# Reading an antibody interface with a CdiI immunity protein

The starting design was an antibody Fv that sat with its three heavy-chain CDRs against an acidic, loop-rich surface of a CdiI immunity protein domain-containing protein from Gammaproteobacteria. All structures and outcomes here were predicted computationally, and none was checked by experiment.

Target sequence: MVKIKEPLHTVLVKYCDVECYDPQFIRESIISGRGFPYDAELVKNQLREVIDNQSMSPDEYEQLTKEDFDSQEDLFAWLEELLAEFP

Starting design: VH: QITLKESGPTLVKPTQTLTLTCTVSGFSVATSNVHWIRQPPGKALEWLGVIYRRGRKRYNAAFMSRLTITKDNSKNQVVLTMNNMDPVDTATYYCARFSARVGEFAYWGQGTLVTVSS VL: DIQMTQSPSSLSASVGDRVTITCKASQDIDDKLAWYQQKPGKAPKLLIYDADSLHTGVPDRFSGSGYGTDFTFTISSLQPEDIATYFCQQSESSSYTFGQGTKLEIK

A model of the two together, with the target as the first chain:
């Protein structure tokens, strides 16, 4: 069951795929206003909400991105790191 | 400049274990995924497997019983191990990397031919 | 696994000719198809990604089209340096598969 709101869901699928993740590209796209057609502040707020509520499991994250994590602790450390990449 | 280079033995006897090393520069194996792909002479390329930046491995089902991929972040190297080699495993072996921006294999090593024969 | 079938297996053409190679996937891969050039003794070189997008530095005489299962690769005006084997690859499934290749010779 998908609990993740749009646009965060699409951003995770598209920009955070295990093969395609590139934080420099994400930052450049947001700053330039090209190639990132989503509200970056909304995405950040939605990601913060997921972190604060712990509302995603490693299995749910892997379904979206193909990236696996051994524990909730590891996943949420990663989600904090990901949140920091958004300008 | 992103580069990958394969090294290891060029001749292996049947039943022996092949070990190949991919040494990379211009990027870190700690932050990138590295794939192994082989090409038997005159035949199509075959994807063998990947080690992801976080250390998870995924293998082509046809090879997974004999294939291990590991890495050493401090040496910037990825290692392919394939057990129980057979003459049909004769191929040029490549390590390769996706380009995240294009979503395909944009970076390849030069390849190393491994011959399996008595 | 998704099977990738190329036509023709080999092709002979003259400099200046338009060359067309086709690739068929055994199931729908949307636009997740790449084309590669491989010269003897060399690693593959990426030419086309997402079925129709030209990789950086690739001459614009190369092009691709298609969606779903049927894909076409075209060289609009063949040059002497284009002698090579060309092959497709699908990336829709993470069990990546490659076409058998088309050997291009110049008369």
């Amino acid at each position: 069951m998908v609990k993740i709101k749009e646009p965060l869901h699409t951003v995770l699928v598209k920009y955070c795929d295990v093969e395609c993740y590139d934080p420099q590209f994400i930052r450049e796209s947001i700053i330039s206003g090209r190639g990132f057609p989503y509200d970056a502040e909304l995405v950040k707020n939605q990601l913060r909400e997921v972190i604060d509520n712990q509302s995603m499991s490693p299995d749910e994250y892997e379904q979206l991105t193909k990236e696996d994590f051994d524990s909730q602790e590891d996943l949420f450390a990663w989600l904090e790191e990901l949140l920091a990449e958004f300008p | 400049q992103i580069t990958l280079k394969e090294s290891g033995p060029t001749l292996v006897k049947p039943t022996q274990t092949l070990t190949l090393t991919c040494t990379v520069s211009g990027f870190s194996v700690a932050t990138s995924n590295v794939h192994w792909i082989r090409q038997p002479p005159g035949k199509a390329l075959e994807w063998l497997g990947v080690i992801y930046r976080r250390g998870r491995k995924r293998y082509n089902a046809a090879f997974m019983s004999r294939l291990t991929i590991t890495k050493d972040n401090s040496k910037n190297q990825v290692v392919l191990t394939m057990n129980n080699m057979d003459p049909v495993d004769t191929a040029t072996y490549y390590c390769a990397r996706f380009s995240a921006r294009v979503g395909e294999f944009a970076y390849w090593g030069q390849g190393t031919l491994v011959t399996v024969s008595s | 696994d998704i099977q990738m079938t190329q036509s023709p297996s080999s092709l002979s053409a003259s400099v200046g000719d338009r060359v067309t190679i086709t690739c068929k996937a055994s199931q729908d891969i949307d636009d997740k198809l790449a084309w590669y050039q491989q010269k003897p003794g060399k690693a593959p070189k990426l030419l086309i990604y997402d079925a129709d997008s030209l990789h950086t530095g690739v001459p614009d005489r190369f092009s691709g089209s298609g969606y779903g299962t049927d894909f076409t690769f075209t060289i609009s005006s063949l040059q002497p340096e284009d002698i090579a084997t060309y092959f497709c690859q699908q990336s829709e499934s993470s069990s990546y598969t490659f076409g058998q290749g088309t050997k291009l010779e110049i008369k």

With each chain numbered sequentially, heavy-chain Asn33, His35, Tyr52, Phe98 and Ala100 gathered around target Val18, Glu19 and Cys20. Heavy-chain Arg53, Arg54 and Arg56 faced target Glu67, Phe69 and Asp68, respectively, while heavy-chain Arg101 reached target Asp22, Phe25 and Glu28.

## CDR-H2 and CDR-H3 on the acidic surface

The predicted effect of heavy-chain Arg54Trp/Arg101Leu on binding, judged against the start, was a large reduction. Arg54 had rested on target Phe69, and Arg101 had formed salt bridges to target Asp22 and Glu28 while touching Phe25. Two hydrophobic replacements may have suited this charged surface poorly, but the mutant could not be placed reliably.

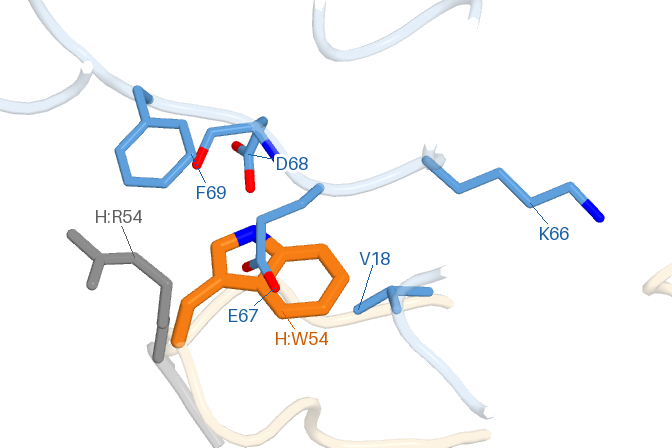
Heavy-chain Arg54Trp overlaid on the earlier pose near target Glu67, Asp68 and Phe69, with the old side chain gray, the new one orange and target residues blue. Throughout, dashed lines are the polar contacts of just the one model drawn; some don't hold up in repeat predictions, and the text doesn't count them.

With heavy-chain His35Thr/Arg53Ile/Arg101His, modelled affinity stayed about where it was, and the start was retained. Thr35 and His101 made no steady contacts, while Ile53 exchanged arginine's bonds to target Glu67 and the Val18 backbone for packing against Tyr21 and Trp78. The pose shifted, and target Glu19 lost heavy-chain Asn33 and His35 as partners but gained Tyr52 and Arg58. Gains and losses apparently cancelled.

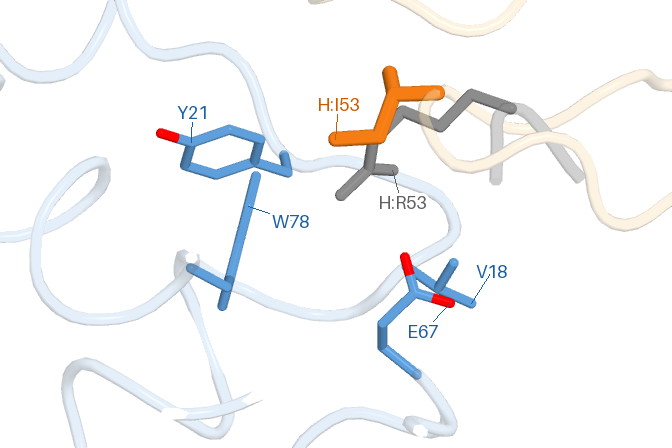
Heavy-chain Arg53Ile among target Val18, Tyr21, Glu67 and Trp78.

Computed binding strength for heavy-chain Arg56Tyr/Arg101Lys seemed lower than for the start. Tyrosine could not reproduce the salt bridge from Arg56 to target Asp68, whereas lysine preserved the charge at 101. That suggested position 56 as the cause, although there was no trustworthy pose to check.

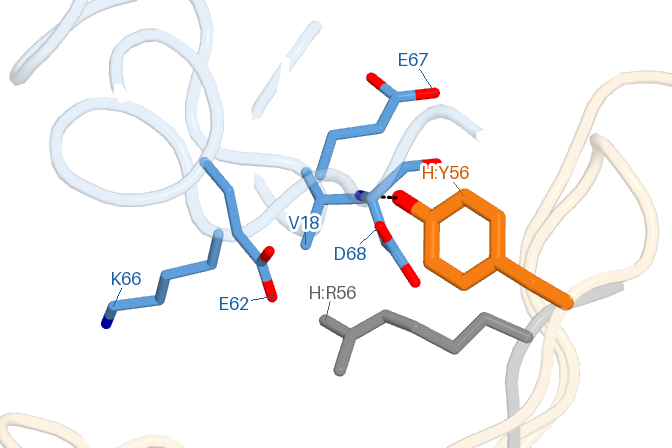
Heavy-chain Arg56Tyr near target Lys66, Glu67 and Asp68.

Introduced into the starting design, heavy-chain Phe98Leu/Ala100Val was a predicted setback for binding. Phe98 had lain against target Glu19, and Ala100 against target Cys20. A branched valine might have crowded that loop, but the mutant's placement was uncertain and neither substitution was tested alone.

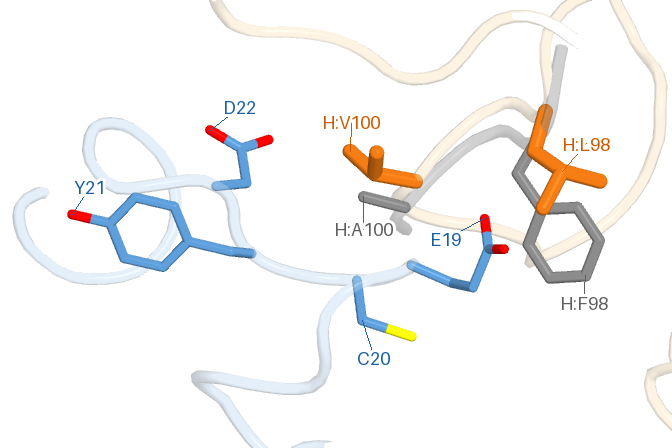
Heavy-chain Phe98Leu/Ala100Val beside target Glu19, Cys20, Tyr21 and Asp22.

The effect of heavy-chain Arg56Tyr/Ala100Leu/Arg101Tyr was a large reduction in predicted binding relative to the start, with no dependable pose. It removed the arginines paired with target Asp68, Asp22 and Glu28 and added bulk beside target Cys20. Lost charge pairing and crowding were both plausible causes.

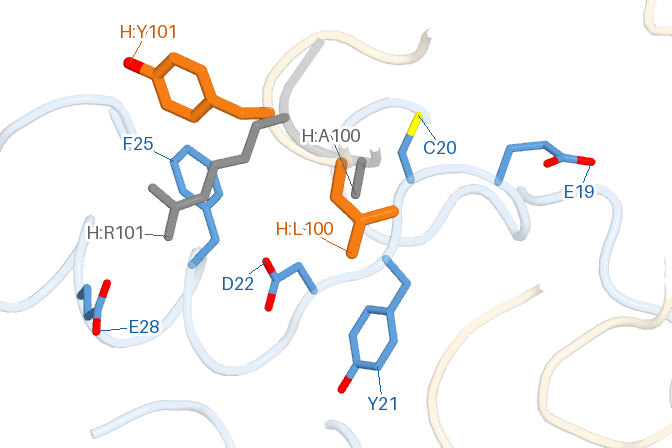
Heavy-chain Ala100Leu/Arg101Tyr near target Cys20, Asp22, Phe25 and Glu28.

With heavy-chain Arg101Glu alone, expected affinity held roughly steady, so the start remained the best design so far. Glutamate gave up the salt bridges to target Asp22 and Glu28 and the contact with Phe25, finding no stable replacement. Tolerance of a charge reversal implied that those interactions contributed little overall, as often happens with exposed salt bridges. It also cast suspicion on the substitutions that had accompanied changes at 101 in the earlier setbacks.

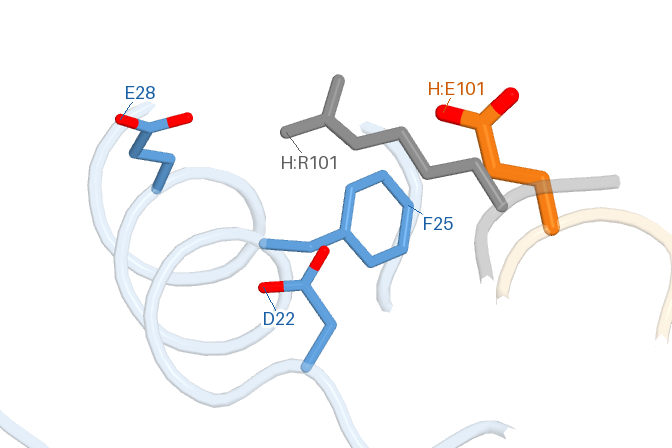
Heavy-chain Arg101Glu with target Asp22, Phe25 and Glu28.

## Around target Glu19

Predicted binding strength for heavy-chain Asn33Gln was far lower than for the start. Asn33 had hydrogen-bonded to target Glu19 and the backbone of Val18, and the mutant found no convincing pose. Glutamine offered the same amide one methylene farther out, so reach probably mattered as much as chemistry.

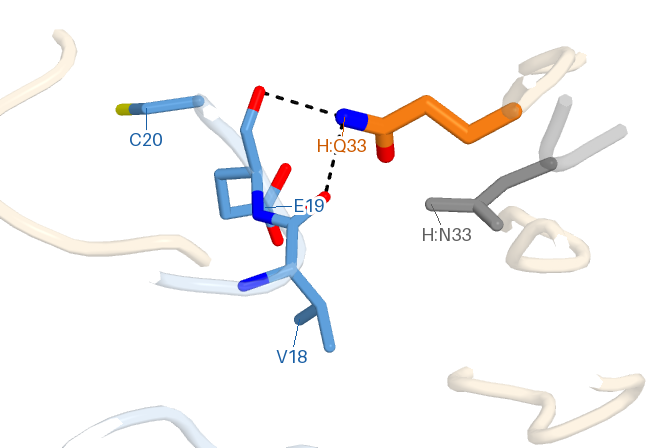
Heavy-chain Asn33Gln beside target Val18, Glu19 and Cys20.

Placed in the starting design, heavy-chain Val50Tyr/Phe98Asn was a severe setback for modelled binding. Val50 had only grazed target Glu19, while Phe98 had packed against it. Adding a ring at one site and substituting a small polar group at the other may have distorted the space around that glutamate, though the new contacts could not be assigned.

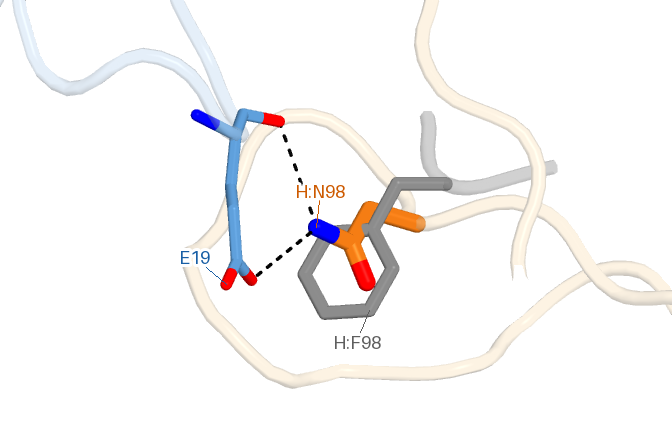
Heavy-chain Phe98Asn next to target Glu19.

Judged against the start, heavy-chain Arg54Gln with light-chain Tyr96Phe reduced predicted binding. The first substitution shortened the side chain lying on target Phe69, and the second removed a hydroxyl from a residue at the edge of target Glu19. Either could have mattered, and the pose was too uncertain to distinguish them.

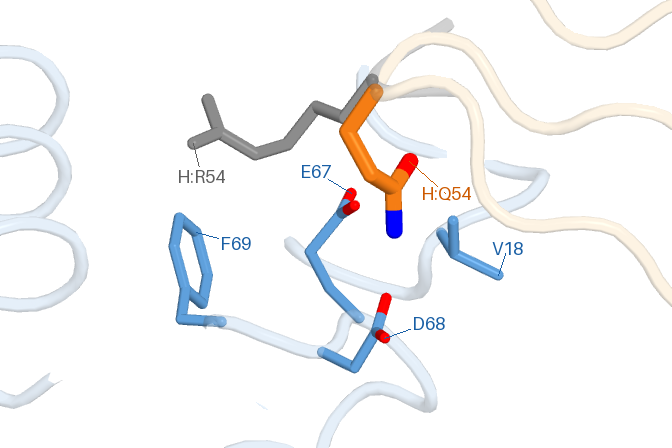
Heavy-chain Arg54Gln overlaid on the earlier pose near target Glu67, Asp68 and Phe69.

## Target Tyr21, Phe25 and Trp78 and their neighbours

With heavy-chain Arg53His, predicted affinity rose, making this mutant the best design so far. Arginine had bonded to the target's Val18 backbone and formed a salt bridge with Glu67. Histidine packed against target Tyr21 and Trp78 and still reached Glu67 through a hydrogen bond, so its compact polar ring seemed to suit both kinds of neighbour.

Elsewhere in the heavy chain, Thr31 met target Pro23, Tyr52 gained a hydrogen bond to target Glu19, and Asn33 switched to that glutamate's backbone. Heavy-chain His35 lost its bond to Glu19, and Phe98 its packing there.

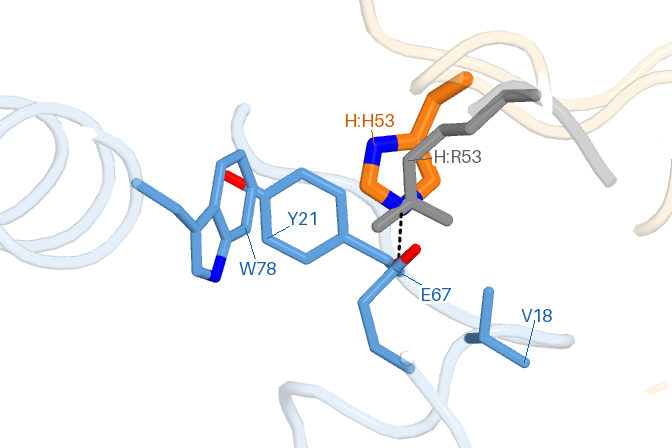
Heavy-chain Arg53His among target Val18, Tyr21, Glu67 and Trp78.

Computed binding strength for heavy-chain Tyr52Val/Arg101Gly appeared far lower than for the His53 design, and no reliable pose emerged. Tyr52 had covered target Val18 and Glu19 and hydrogen-bonded to the latter, a combination valine could not supply. Arg101 by then only leaned on target Phe25, making the lost tyrosine the likelier cause, although glycine might also have loosened CDR-H3.

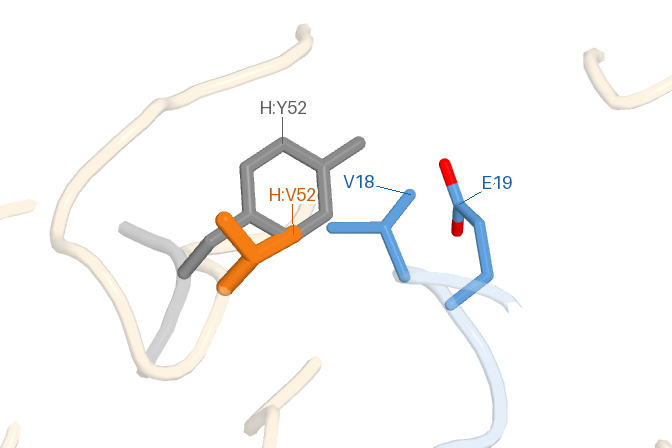
Heavy-chain Tyr52Val beside target Val18 and Glu19.

Introduced into the His53 design, heavy-chain Arg101Glu with light-chain Tyr96Trp improved predicted binding, and both were carried forward. Glu101 rested on target Phe25 as arginine had. Trp96 replaced tyrosine's hydrogen bond to target Glu19 with packing, while light-chain Ser94 picked up a hydrogen bond to that residue. The earlier neutrality of Arg101Glu hinted that the broader ring helped, but that comparison came from a different background.

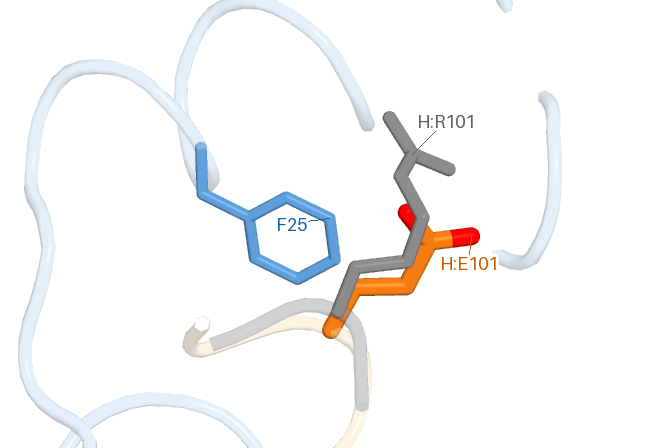
Heavy-chain Arg101Glu next to target Phe25.

The modelled effect of heavy-chain His53Ile/Ala100Tyr on binding, against this new best design, was a large reduction. Ile53 kept the packing against target Tyr21 and Trp78 but lost the hydrogen bond to Glu67. Where Ala100 had touched target Asp22 and Phe25, tyrosine contacted Lys14, Tyr15, Cys20 and Phe25 and bonded to the Lys14 backbone. Heavy-chain Arg54 also gained a bond to the target's Asp68 backbone.

These added contacts did not explain the drop. Because Ile53 had appeared in a neutral mutant, strain from the bulk at 100 was a reasonable guess.

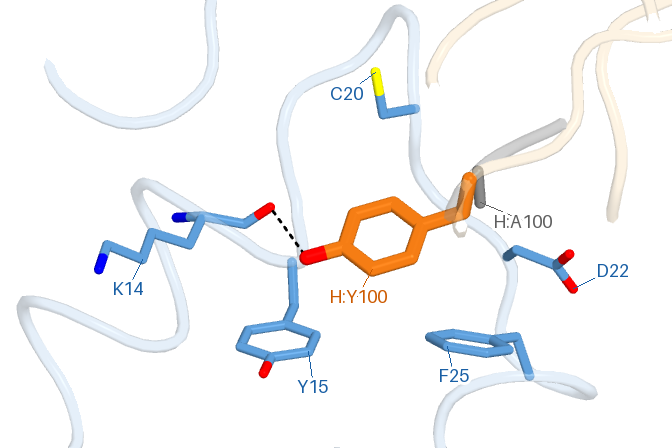
Heavy-chain Ala100Tyr among target Lys14, Tyr15, Cys20, Asp22 and Phe25.

## The CDR-H1 edge and the base of CDR-H3

With heavy-chain Gly26Arg/Tyr52Trp/Phe98Tyr, expected affinity fell far below that of the best design so far. Gly26 had only brushed target Gln24, whereas Tyr52 had fitted against target Val18 and Glu19, and Phe98 was by then packing on Glu19 and Cys20. Enlarging both rings may have overfilled this region, but the mutant lacked a credible pose.

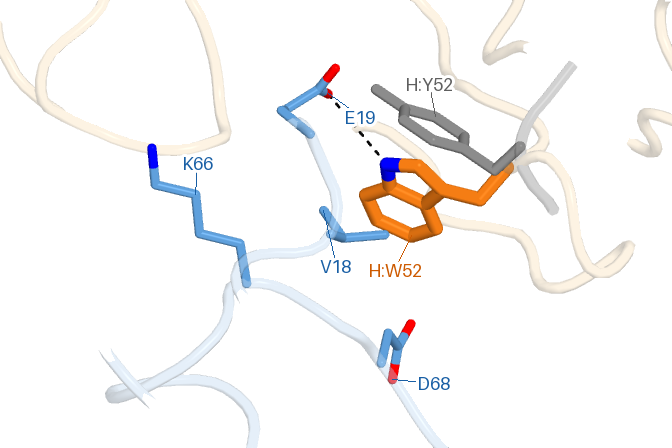
Heavy-chain Tyr52Trp near target Val18, Glu19, Lys66 and Asp68.

Predicted binding strength for heavy-chain Thr31Asp/Arg56Lys/Phe98Ile was higher than for the best design so far, and all three were kept. Lys56 preserved the salt bridge to target Asp68 and added a hydrogen bond to its backbone. Asp31 stayed against target Pro23 but brought a like charge close to Glu85, and Ile98 barely reached target Glu19 and Cys20, where phenylalanine had packed. Lysine's extra bond offered one explanation, though no substitution was isolated.

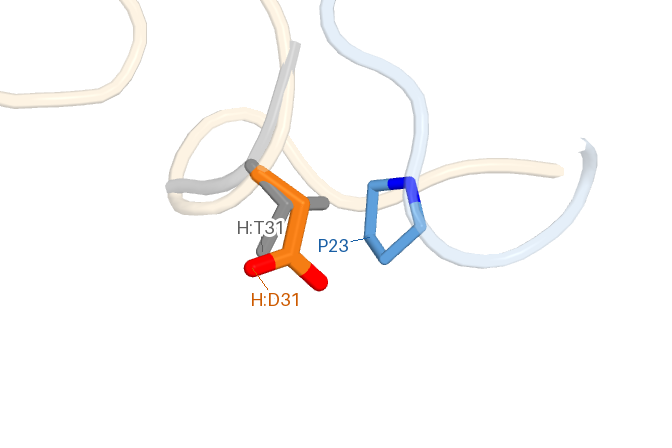
Heavy-chain Thr31Asp beside target Pro23.

## The interface as a whole

That last mutant was the best overall, with predicted binding far better than the start. It carried heavy-chain Thr31Asp/Arg53His/Arg56Lys/Phe98Ile/Arg101Glu and light-chain Tyr96Trp, and its interface was modelled with confidence.

Final design: VH: QITLKESGPTLVKPTQTLTLTCTVSGFSVADSNVHWIRQPPGKALEWLGVIYHRGKKRYNAAFMSRLTITKDNSKNQVVLTMNNMDPVDTATYYCARISAEVGEFAYWGQGTLVTVSS VL: DIQMTQSPSSLSASVGDRVTITCKASQDIDDKLAWYQQKPGKAPKLLIYDADSLHTGVPDRFSGSGYGTDFTFTISSLQPEDIATYFCQQSESSSWTFGQGTKLEIK

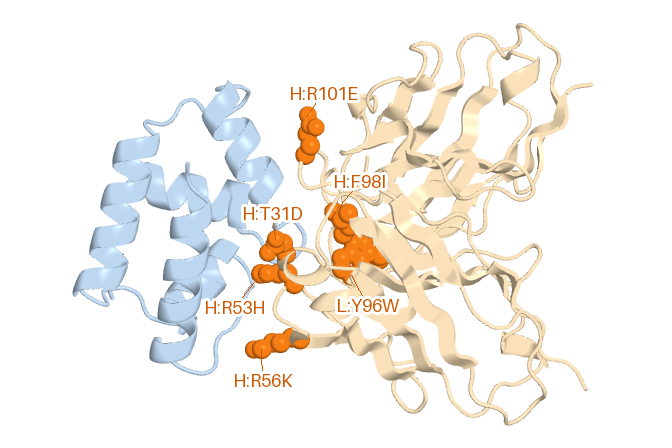
The final complex, with the target pale blue, the binder pale orange and side chains that differ from the start shown as orange spheres.

The predictions favored a close fit around target Val18 and Glu19. Heavy-chain Asn33 supplied a short amide for their backbone, and Tyr52 a ring with a hydroxyl. Heavy-chain Arg58 and light-chain Ser94 and Trp96 added a salt bridge, a hydrogen bond and packing at Glu19.

At heavy-chain 53, they favored a compact polar ring that reached target Tyr21, Trp78 and Glu67 together, the only gain traced to a single substitution. Positive side chains appeared to suit heavy-chain 54 and 56, opposite target Glu67 and Asp68, while heavy-chain Arg97 paired with target Asp22. Heavy-chain 100 did best as a small alanine, 98 accepted isoleucine, and 101 needed no positive charge.

The predictions argued against lengthening heavy-chain Asn33. Less directly, because those substitutions came in combinations, they also disfavored replacing heavy-chain Tyr52, removing the charge at 54 or 56, and enlarging Ala100, even when a larger residue touched more of the target.